# Reading a binder interface: a minibinder for a bacterial cold shock protein

The target was putative cold shock protein A from bacteria, and the starting binder was a helical miniprotein of 86 residues.

Target sequence: MERGVVKWFDEEKGYGFVQSDVQSKDFFVHRSNVEDIEGVLEKGQRVEFEIGEGKRGPMAINVRSLQEEQA

Starting design: SSLSDEELRRILTSLISQFQSFLQSRGLSAKAGGLSDDERAEKIRILRRIIRILKEELKEDVSEEDRDEIEAMMDVARTLIKALKS

Predicted structure:
Amino acid sequence: MERGVVKWFDEEKGYGFVQSDVQSKDFFVHRSNVEDIEGVLEKGQRVEFEIGEGKRGPMAINVRSLQEEQA
Amino acid sequence: SSLSDEELRRILTSLISQFQSFLQSRGLSAKAGGLSDDERAEKIRILRRIIRILKEELKEDVSEEDRDEIEAMMDVARTLIKALKS
């Protein structure tokens, strides 16, 4: 389970990149791998995701919004 | 819609690094580096090669999910080429 931030997401085309907090790498994300009902992400949005082995390299899967809980 | 030069460089570096493993499995090599005029041309050539390889994969019998992923990756590569030319 990785945490990160959406670097860029094109809502019309349904893809973008998320940057891992830990690895300093950007991972491709396709809307079909976004667990939100609309499959849409926004630049700067905090997310949780997994790094899946894709046929064309590692990519972000099971991507969902990271809920911010503050005391 | 527009990306800053710094954001473009980071996305390009990440995309090419991601594709390095893919390219190596196909017997090809790729380089990472900064964005001089010569390096812009080299990055464009790499991205065009990636597009050609992905087009060849579309000639195979692929699932709908594979097709969507391949087309999205080709579109990313085309978008980056456009940004490098501007």

The starting design could not be placed on the target with confidence. All structures and outcomes here reflect how the interface looked in computation, and none came from an experiment. Each candidate was made by mutating the best design so far and was compared with it.

## 1. Arg10→Lys and Asp68→Gly

Predicted affinity stayed about the same with Arg10→Lys in helix 1 and Asp68→Gly in helix 3. Lys10 only grazed the target's Lys7 and Asp26, and Gly68 its His30. The starting design remained the best so far.

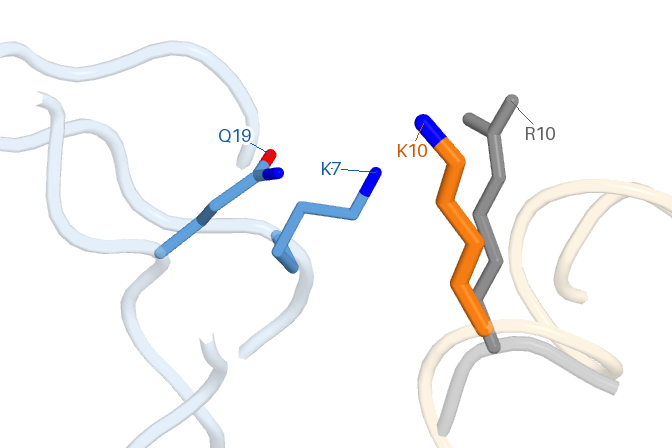
Arg10→Lys near target Lys7 and Gln19, with the old side chain gray, the new one orange and target residues blue. These views use one predicted model apiece and draw its polar contacts as dashes; a bond that most other predictions lack is treated as absent in the text.

## 2. Thr13→Leu and Ser17→Thr

Thr13→Leu and Ser17→Thr, both in helix 1, increased predicted affinity and were carried forward. Neither new residue touched the target consistently, so their contacts do not explain the gain. Leucine favors a helix more than threonine does, which may have helped, but neither mutation was tested alone.

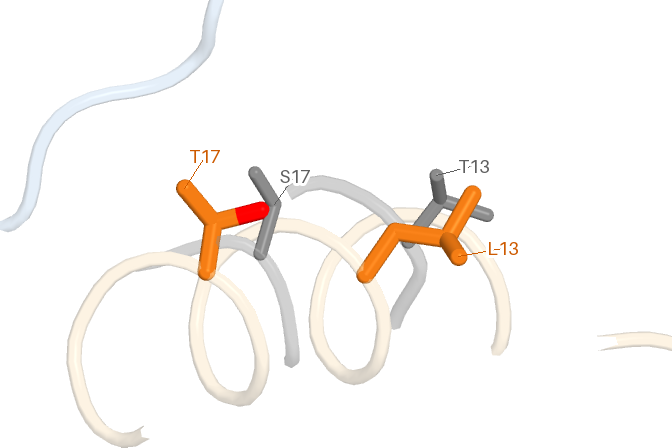
Thr13→Leu and Ser17→Thr, with no target residue close enough to be drawn.

## 3. Asp66→Asn and Val76→Ile

Asp66→Asn and Val76→Ile in helix 3 left predicted affinity essentially unchanged and were not kept. Neutral Asn66 gave up the aspartate's salt bridge to target Arg56. The larger Ile76 reached target Phe28 as well as Tyr15, and binder Arg9 came to rest against target Arg56. Added packing may have offset the lost charge pair.

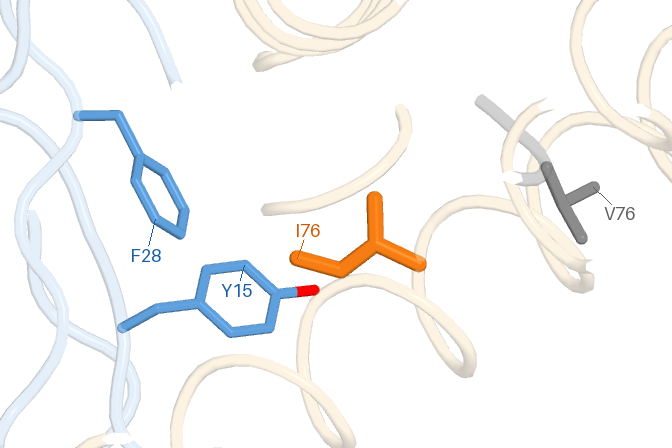
Val76→Ile beside target Tyr15 and Phe28, with the old binder laid onto the new pose.

## 4. Glu57→Arg and Asp75→Glu

Predicted affinity decreased sharply with Glu57→Arg in helix 2 and Asp75→Glu in helix 3, and the placement became uncertain. Glu57 had formed a salt bridge with target Arg56, which an arginine would be expected to repel. Asp75 had lain against target Lys13 and Tyr15, forming a salt bridge with the first and a hydrogen bond with the second. Glutamate kept that charge but lengthened its reach. Either change could have contributed.

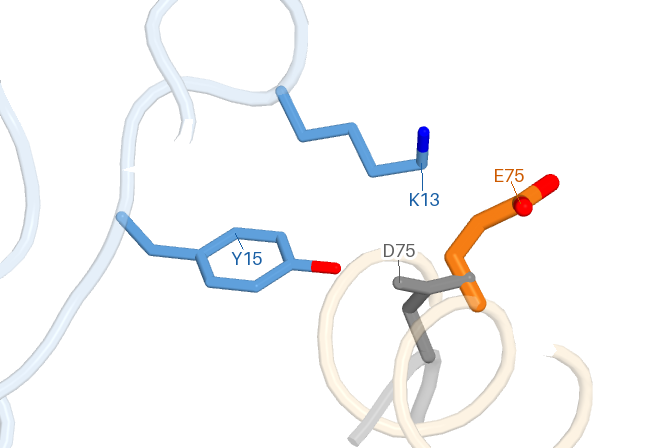
Asp75→Glu beside target Lys13 and Tyr15.

## 5. Ser14→Val and Glu69→Met

Ser14→Val in helix 1 and Glu69→Met in helix 3 made little difference to predicted affinity and were set aside. Val14 exchanged serine's hydrogen bond to the backbone of target Asp26 for packing on Phe17 and Asp26. Glu69 had rested on target Met59, and the flexible Met69 also reached Phe28 and His30. More nonpolar contact brought no net benefit.

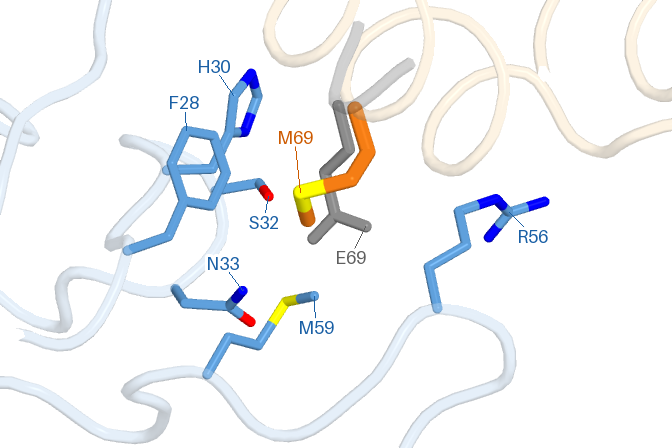
Glu69→Met among target Phe28, His30, Ser32, Asn33, Arg56 and Met59.

## 6. Asp75→Trp

On its own, Asp75→Trp decreased predicted affinity, leaving no reliable binding arrangement. A bulky, uncharged ring could not reproduce aspartate's salt bridge to target Lys13, and it probably fitted poorly where the aspartate had hydrogen-bonded to target Tyr15.

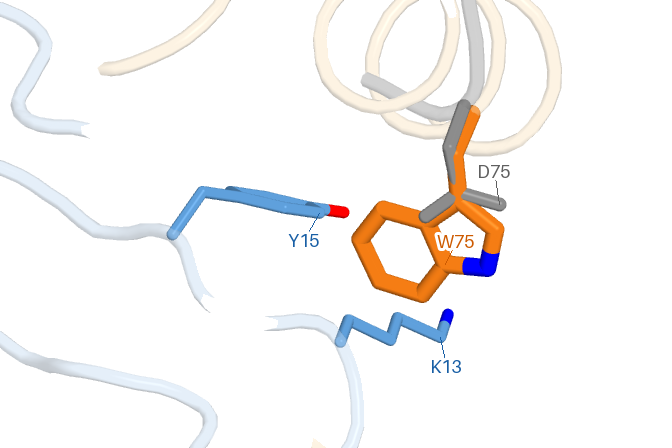
Asp75→Trp beside target Lys13 and Tyr15, with the variant laid onto the earlier design's pose.

## 7. Glu69→Leu

A decrease in predicted affinity followed Glu69→Leu, and the binder could no longer be placed confidently. Glu69 had packed on target Met59. Since methionine was tolerated here, albeit alongside another mutation, losing the charge may not be the whole explanation. Leucine's shorter, branched shape may have suited the site less well.

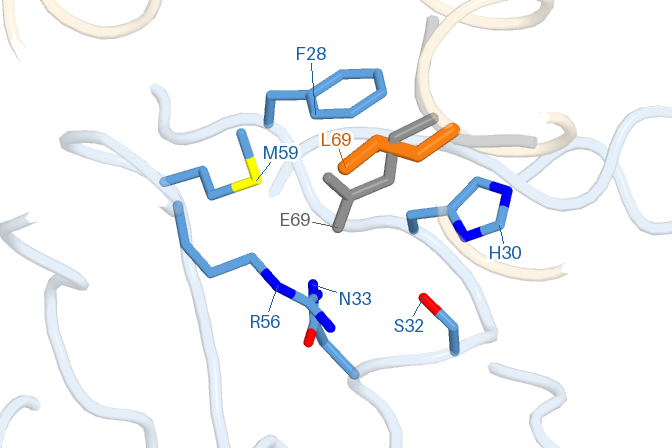
Glu69→Leu among target Phe28, His30, Ser32, Asn33, Arg56 and Met59.

## 8. Gln18→His and Glu57→Val

Gln18→His in helix 1, paired with Glu57→Val, greatly decreased predicted affinity and left the pose in doubt. Gln18 had only brushed target Phe28, Gly57 and Pro58, whereas Glu57 had supplied a salt bridge to target Arg56. Both candidates that removed this acid fared badly, which suggests it mattered, although each carried a second mutation.

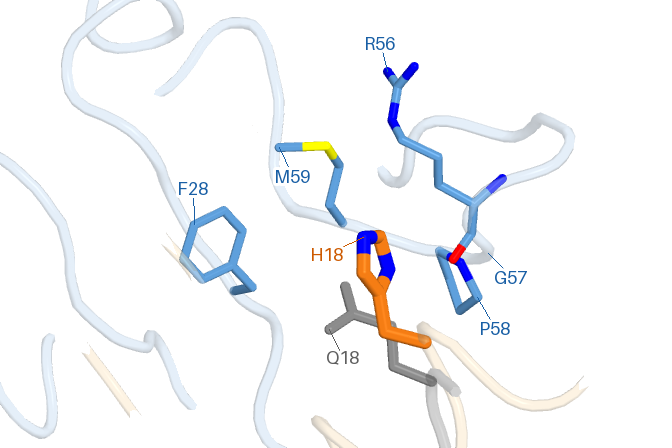
Gln18→His near target Phe28, Arg56, Gly57, Pro58 and Met59.

## 9. Arg10→Gln and Ile11→Val

With Arg10→Gln and Ile11→Val in helix 1, predicted affinity decreased and no dependable pose emerged. Arg10 had lightly touched target Asp26, and Ile11 had packed on target Trp8 and Phe17. Removing a positive charge near an acid, or trimming a side chain that covered aromatic rings, could each account for the loss.

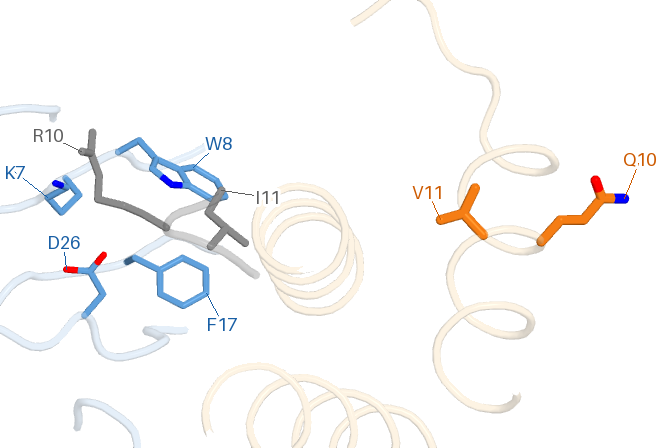
Ile11→Val and Arg10→Gln near target Lys7, Trp8, Phe17 and Asp26, with the variant laid onto the earlier design's pose.

## 10. Ile70→Ser and Ala72→His

Ile70→Ser and Ala72→His in helix 3 produced a large decrease in predicted affinity, with no well-defined docking. Ile70 had packed against target Arg56, and Ala72 against target Tyr15. Serine offered much less nonpolar surface, while histidine may have crowded the tyrosine. Their effects could not be separated.

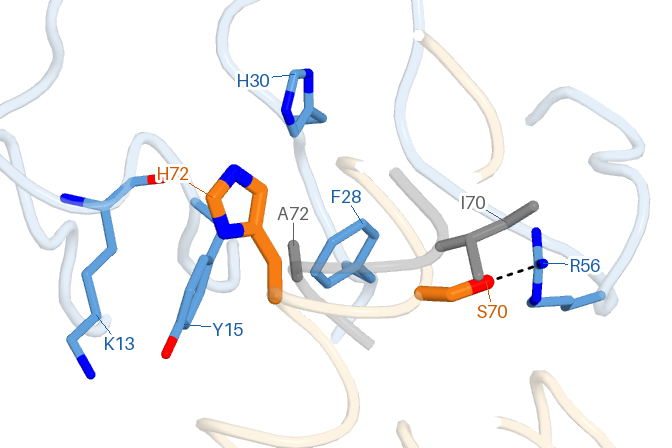
Ala72→His and Ile70→Ser near target Lys13, Tyr15, Phe28, His30 and Arg56.

## 11. Asp75→Gly

Asp75→Gly decreased predicted affinity and made the binder's position uncertain. Glycine had no side chain to offer target Lys13 and Tyr15, and it tends to destabilize helices. With larger and smaller replacements both faring worse, the site appeared to favor aspartate's particular length and charge.

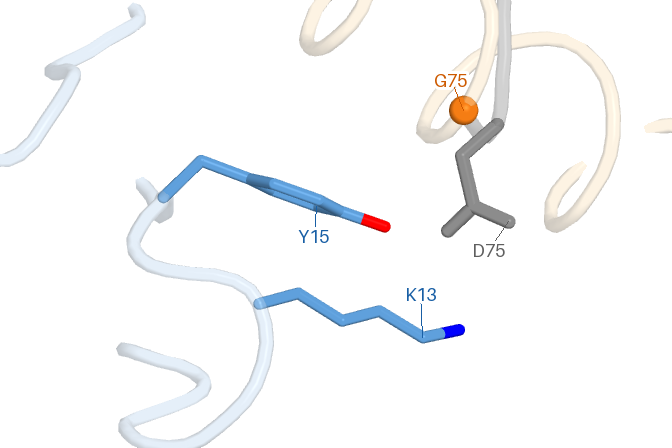
Asp75→Gly beside target Lys13 and Tyr15.

## 12. Gln20→Ala

Predicted affinity increased greatly with Gln20→Ala in helix 1, and this candidate became the best design so far. Gln20 had made no lasting target contact, but Ala20 packed on target Phe17, and the whole pose shifted. New backbone-to-backbone hydrogen bonds joined binder Arg10 to target Gly57, and binder Leu12 and Leu13 to target Arg56. The small methyl group plausibly let the helix settle where a long, polar glutamine had been in the way.

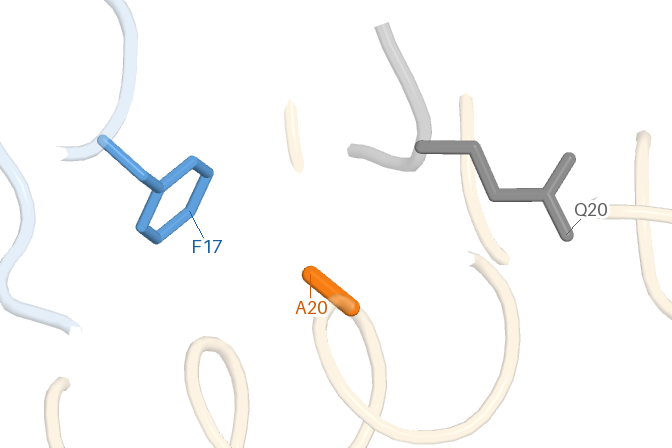
Gln20→Ala beside target Phe17, with the old binder laid onto the new pose.

## 13. Asp68→Asn and Glu69→Ser

Asp68→Asn and Glu69→Ser in helix 3 decreased predicted affinity steeply. In the shifted pose, Glu69 had packed on target His30 and hydrogen-bonded to Ser32 and Asn33. Ser69 merely skimmed Asn33, and Asn68, like the aspartate before it, made only marginal contact. Serine was probably too short to maintain the network.

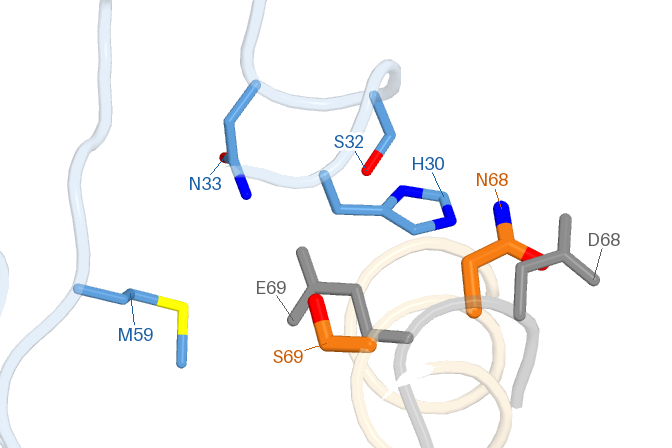
Glu69→Ser and Asp68→Asn near target His30, Ser32, Asn33 and Met59.

## 14. Glu69→Asp and Met73→Phe

Glu69→Asp with Met73→Phe, also in helix 3, brought a large decrease in predicted affinity. Asp69 kept the charge but lost the hydrogen bonds to target Ser32 and Asn33, suggesting that reach mattered. Phe73 packed on target Phe28 and Arg56 as methionine had. However, binder Arg10 and Leu12 lost their backbone bonds to the target, and binder Leu13 left target Phe28, so the rigid ring may have displaced helix 1.

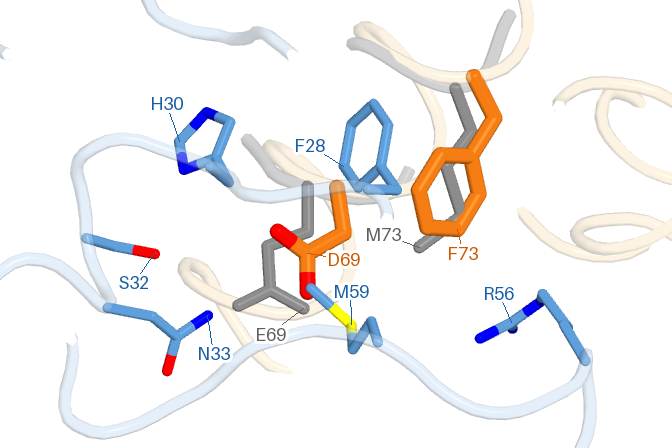
Glu69→Asp and Met73→Phe near target Phe28, His30, Ser32, Asn33, Arg56 and Met59.

## 15. Arg9→Tyr

Arg9→Tyr in helix 1 decreased predicted affinity substantially. Where arginine had only brushed the target's Lys55–Gly57 loop, tyrosine packed on Lys55 and Arg56. Binder Leu13, Ile16 and Thr17 also gained contacts, with target Pro58, Phe17 and the Asp26 backbone respectively. Yet binder residues 10, 12 and 13 lost their backbone bonds to the loop, and those were apparently worth more.

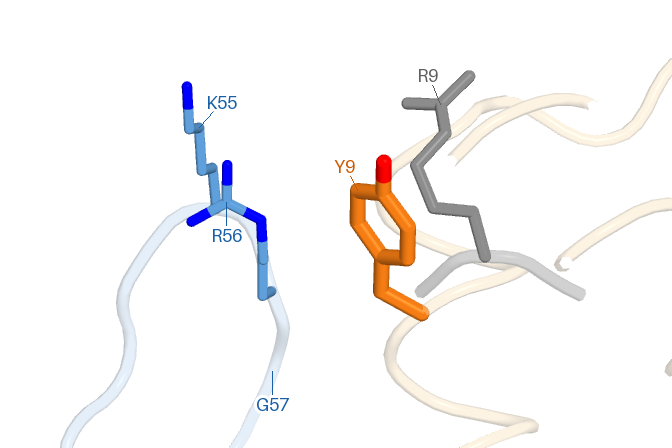
Arg9→Tyr beside target Lys55, Arg56 and Gly57.

## 16. Arg10→Leu

Predicted affinity decreased markedly with Arg10→Leu. The backbone hydrogen bond to target Gly57 gave way to glancing contacts with the loop, and new packing of binder Val76 on target Phe17 did not compensate. Leucine has the same backbone groups as arginine, so the side chain presumably acted indirectly, by altering how the helix met the loop.

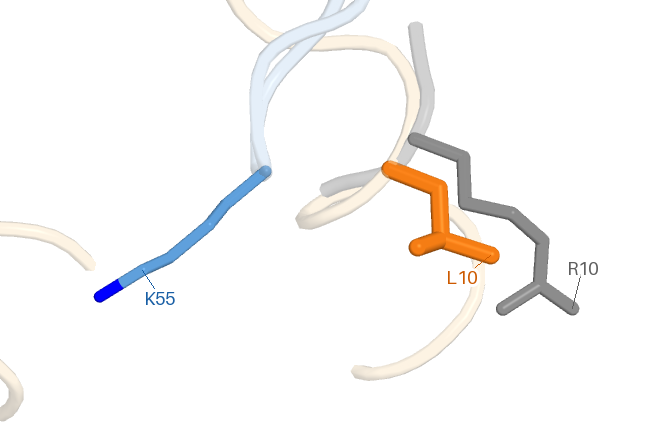
Arg10→Leu near target Lys55.

## 17. Asp68→Val and Glu69→Ser

The pairing of Asp68→Val and Glu69→Ser decreased predicted affinity. Ser69 again lacked glutamate's hydrogen bonds to target Ser32 and Asn33, but Val68 packed on target His30, which aspartate had hardly reached. That packing may explain why the loss was smaller than in candidate 13, which differed only at position 68.

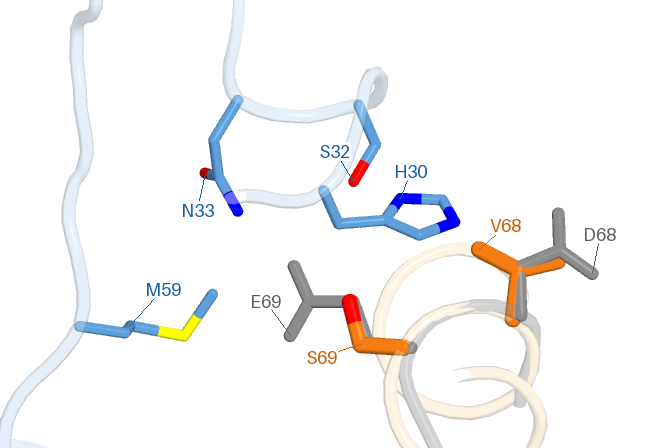
Glu69→Ser and Asp68→Val near target His30, Ser32, Asn33 and Met59.

## 18. Ser14→Thr and Glu65→Lys

Ser14→Thr in helix 1 and Glu65→Lys in helix 3 increased predicted affinity, and both were kept. Thr14 touched target Pro58 as faintly as serine had. Glu65 had made no stable target contact, whereas the longer Lys65 packed on target Ser32 and hydrogen-bonded to Asn33. The contacts point toward the lysine, though no candidate isolated it.

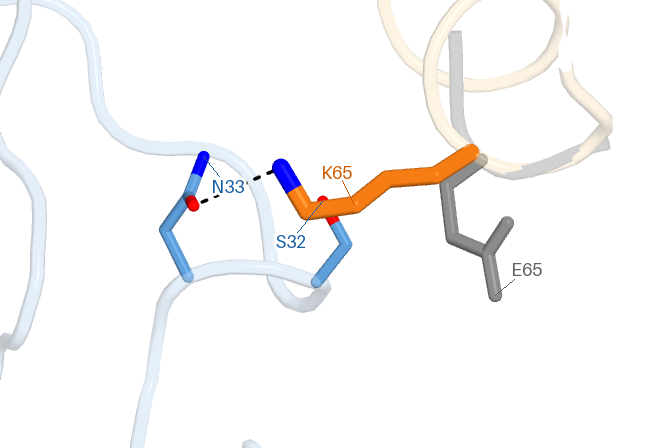
Glu65→Lys beside target Ser32 and Asn33.

## The final design

Candidate 18 was the best overall, carrying Thr13→Leu, Ser14→Thr, Ser17→Thr, Gln20→Ala and Glu65→Lys. Its predicted affinity was far higher than that of the starting design, and its interface was modelled with confidence.

Final design: SSLSDEELRRILLTLITQFASFLQSRGLSAKAGGLSDDERAEKIRILRRIIRILKEELKEDVSEKDRDEIEAMMDVARTLIKALKS

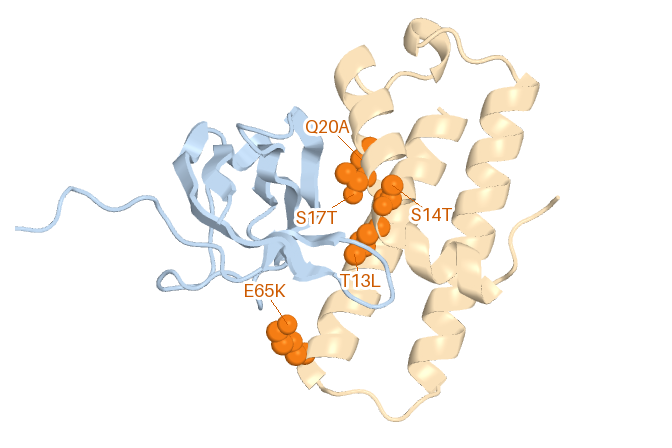
The whole final complex, with the target pale blue, the binder pale orange and side chains that differ from the start shown as orange spheres.

## What this target wants from a binder

The predictions favored nonpolar cover for the target's aromatic strands. Binder Leu13 and Met73 lay on target Phe28, Thr17 and the small Ala20 on Phe17, and Ala72 and Val76 on Tyr15. Target Arg56 was a hub, receiving packing from binder Leu13, Ile70 and Met73 and salt bridges from Glu57 and Asp66. Its loop also formed backbone hydrogen bonds with binder residues 10, 12 and 13, an arrangement that fared best with arginines at 9 and 10.

Around this core, the predictions favored polar side chains of the right length: binder Asp75 for target Lys13 and Tyr15, and Glu69 and Lys65 for target Ser32 and Asn33. Binder Ser21 and Gln24 added hydrogen bonds to target Asp26 and Trp8, though neither was varied.

The predictions argued against a long glutamine at binder position 20, replacing Asp75, and buying extra packing at the cost of the backbone bonds. Less certainly, because those mutations came in pairs, they also disfavored shortening Glu69 to serine or aspartate and removing the acid at 57.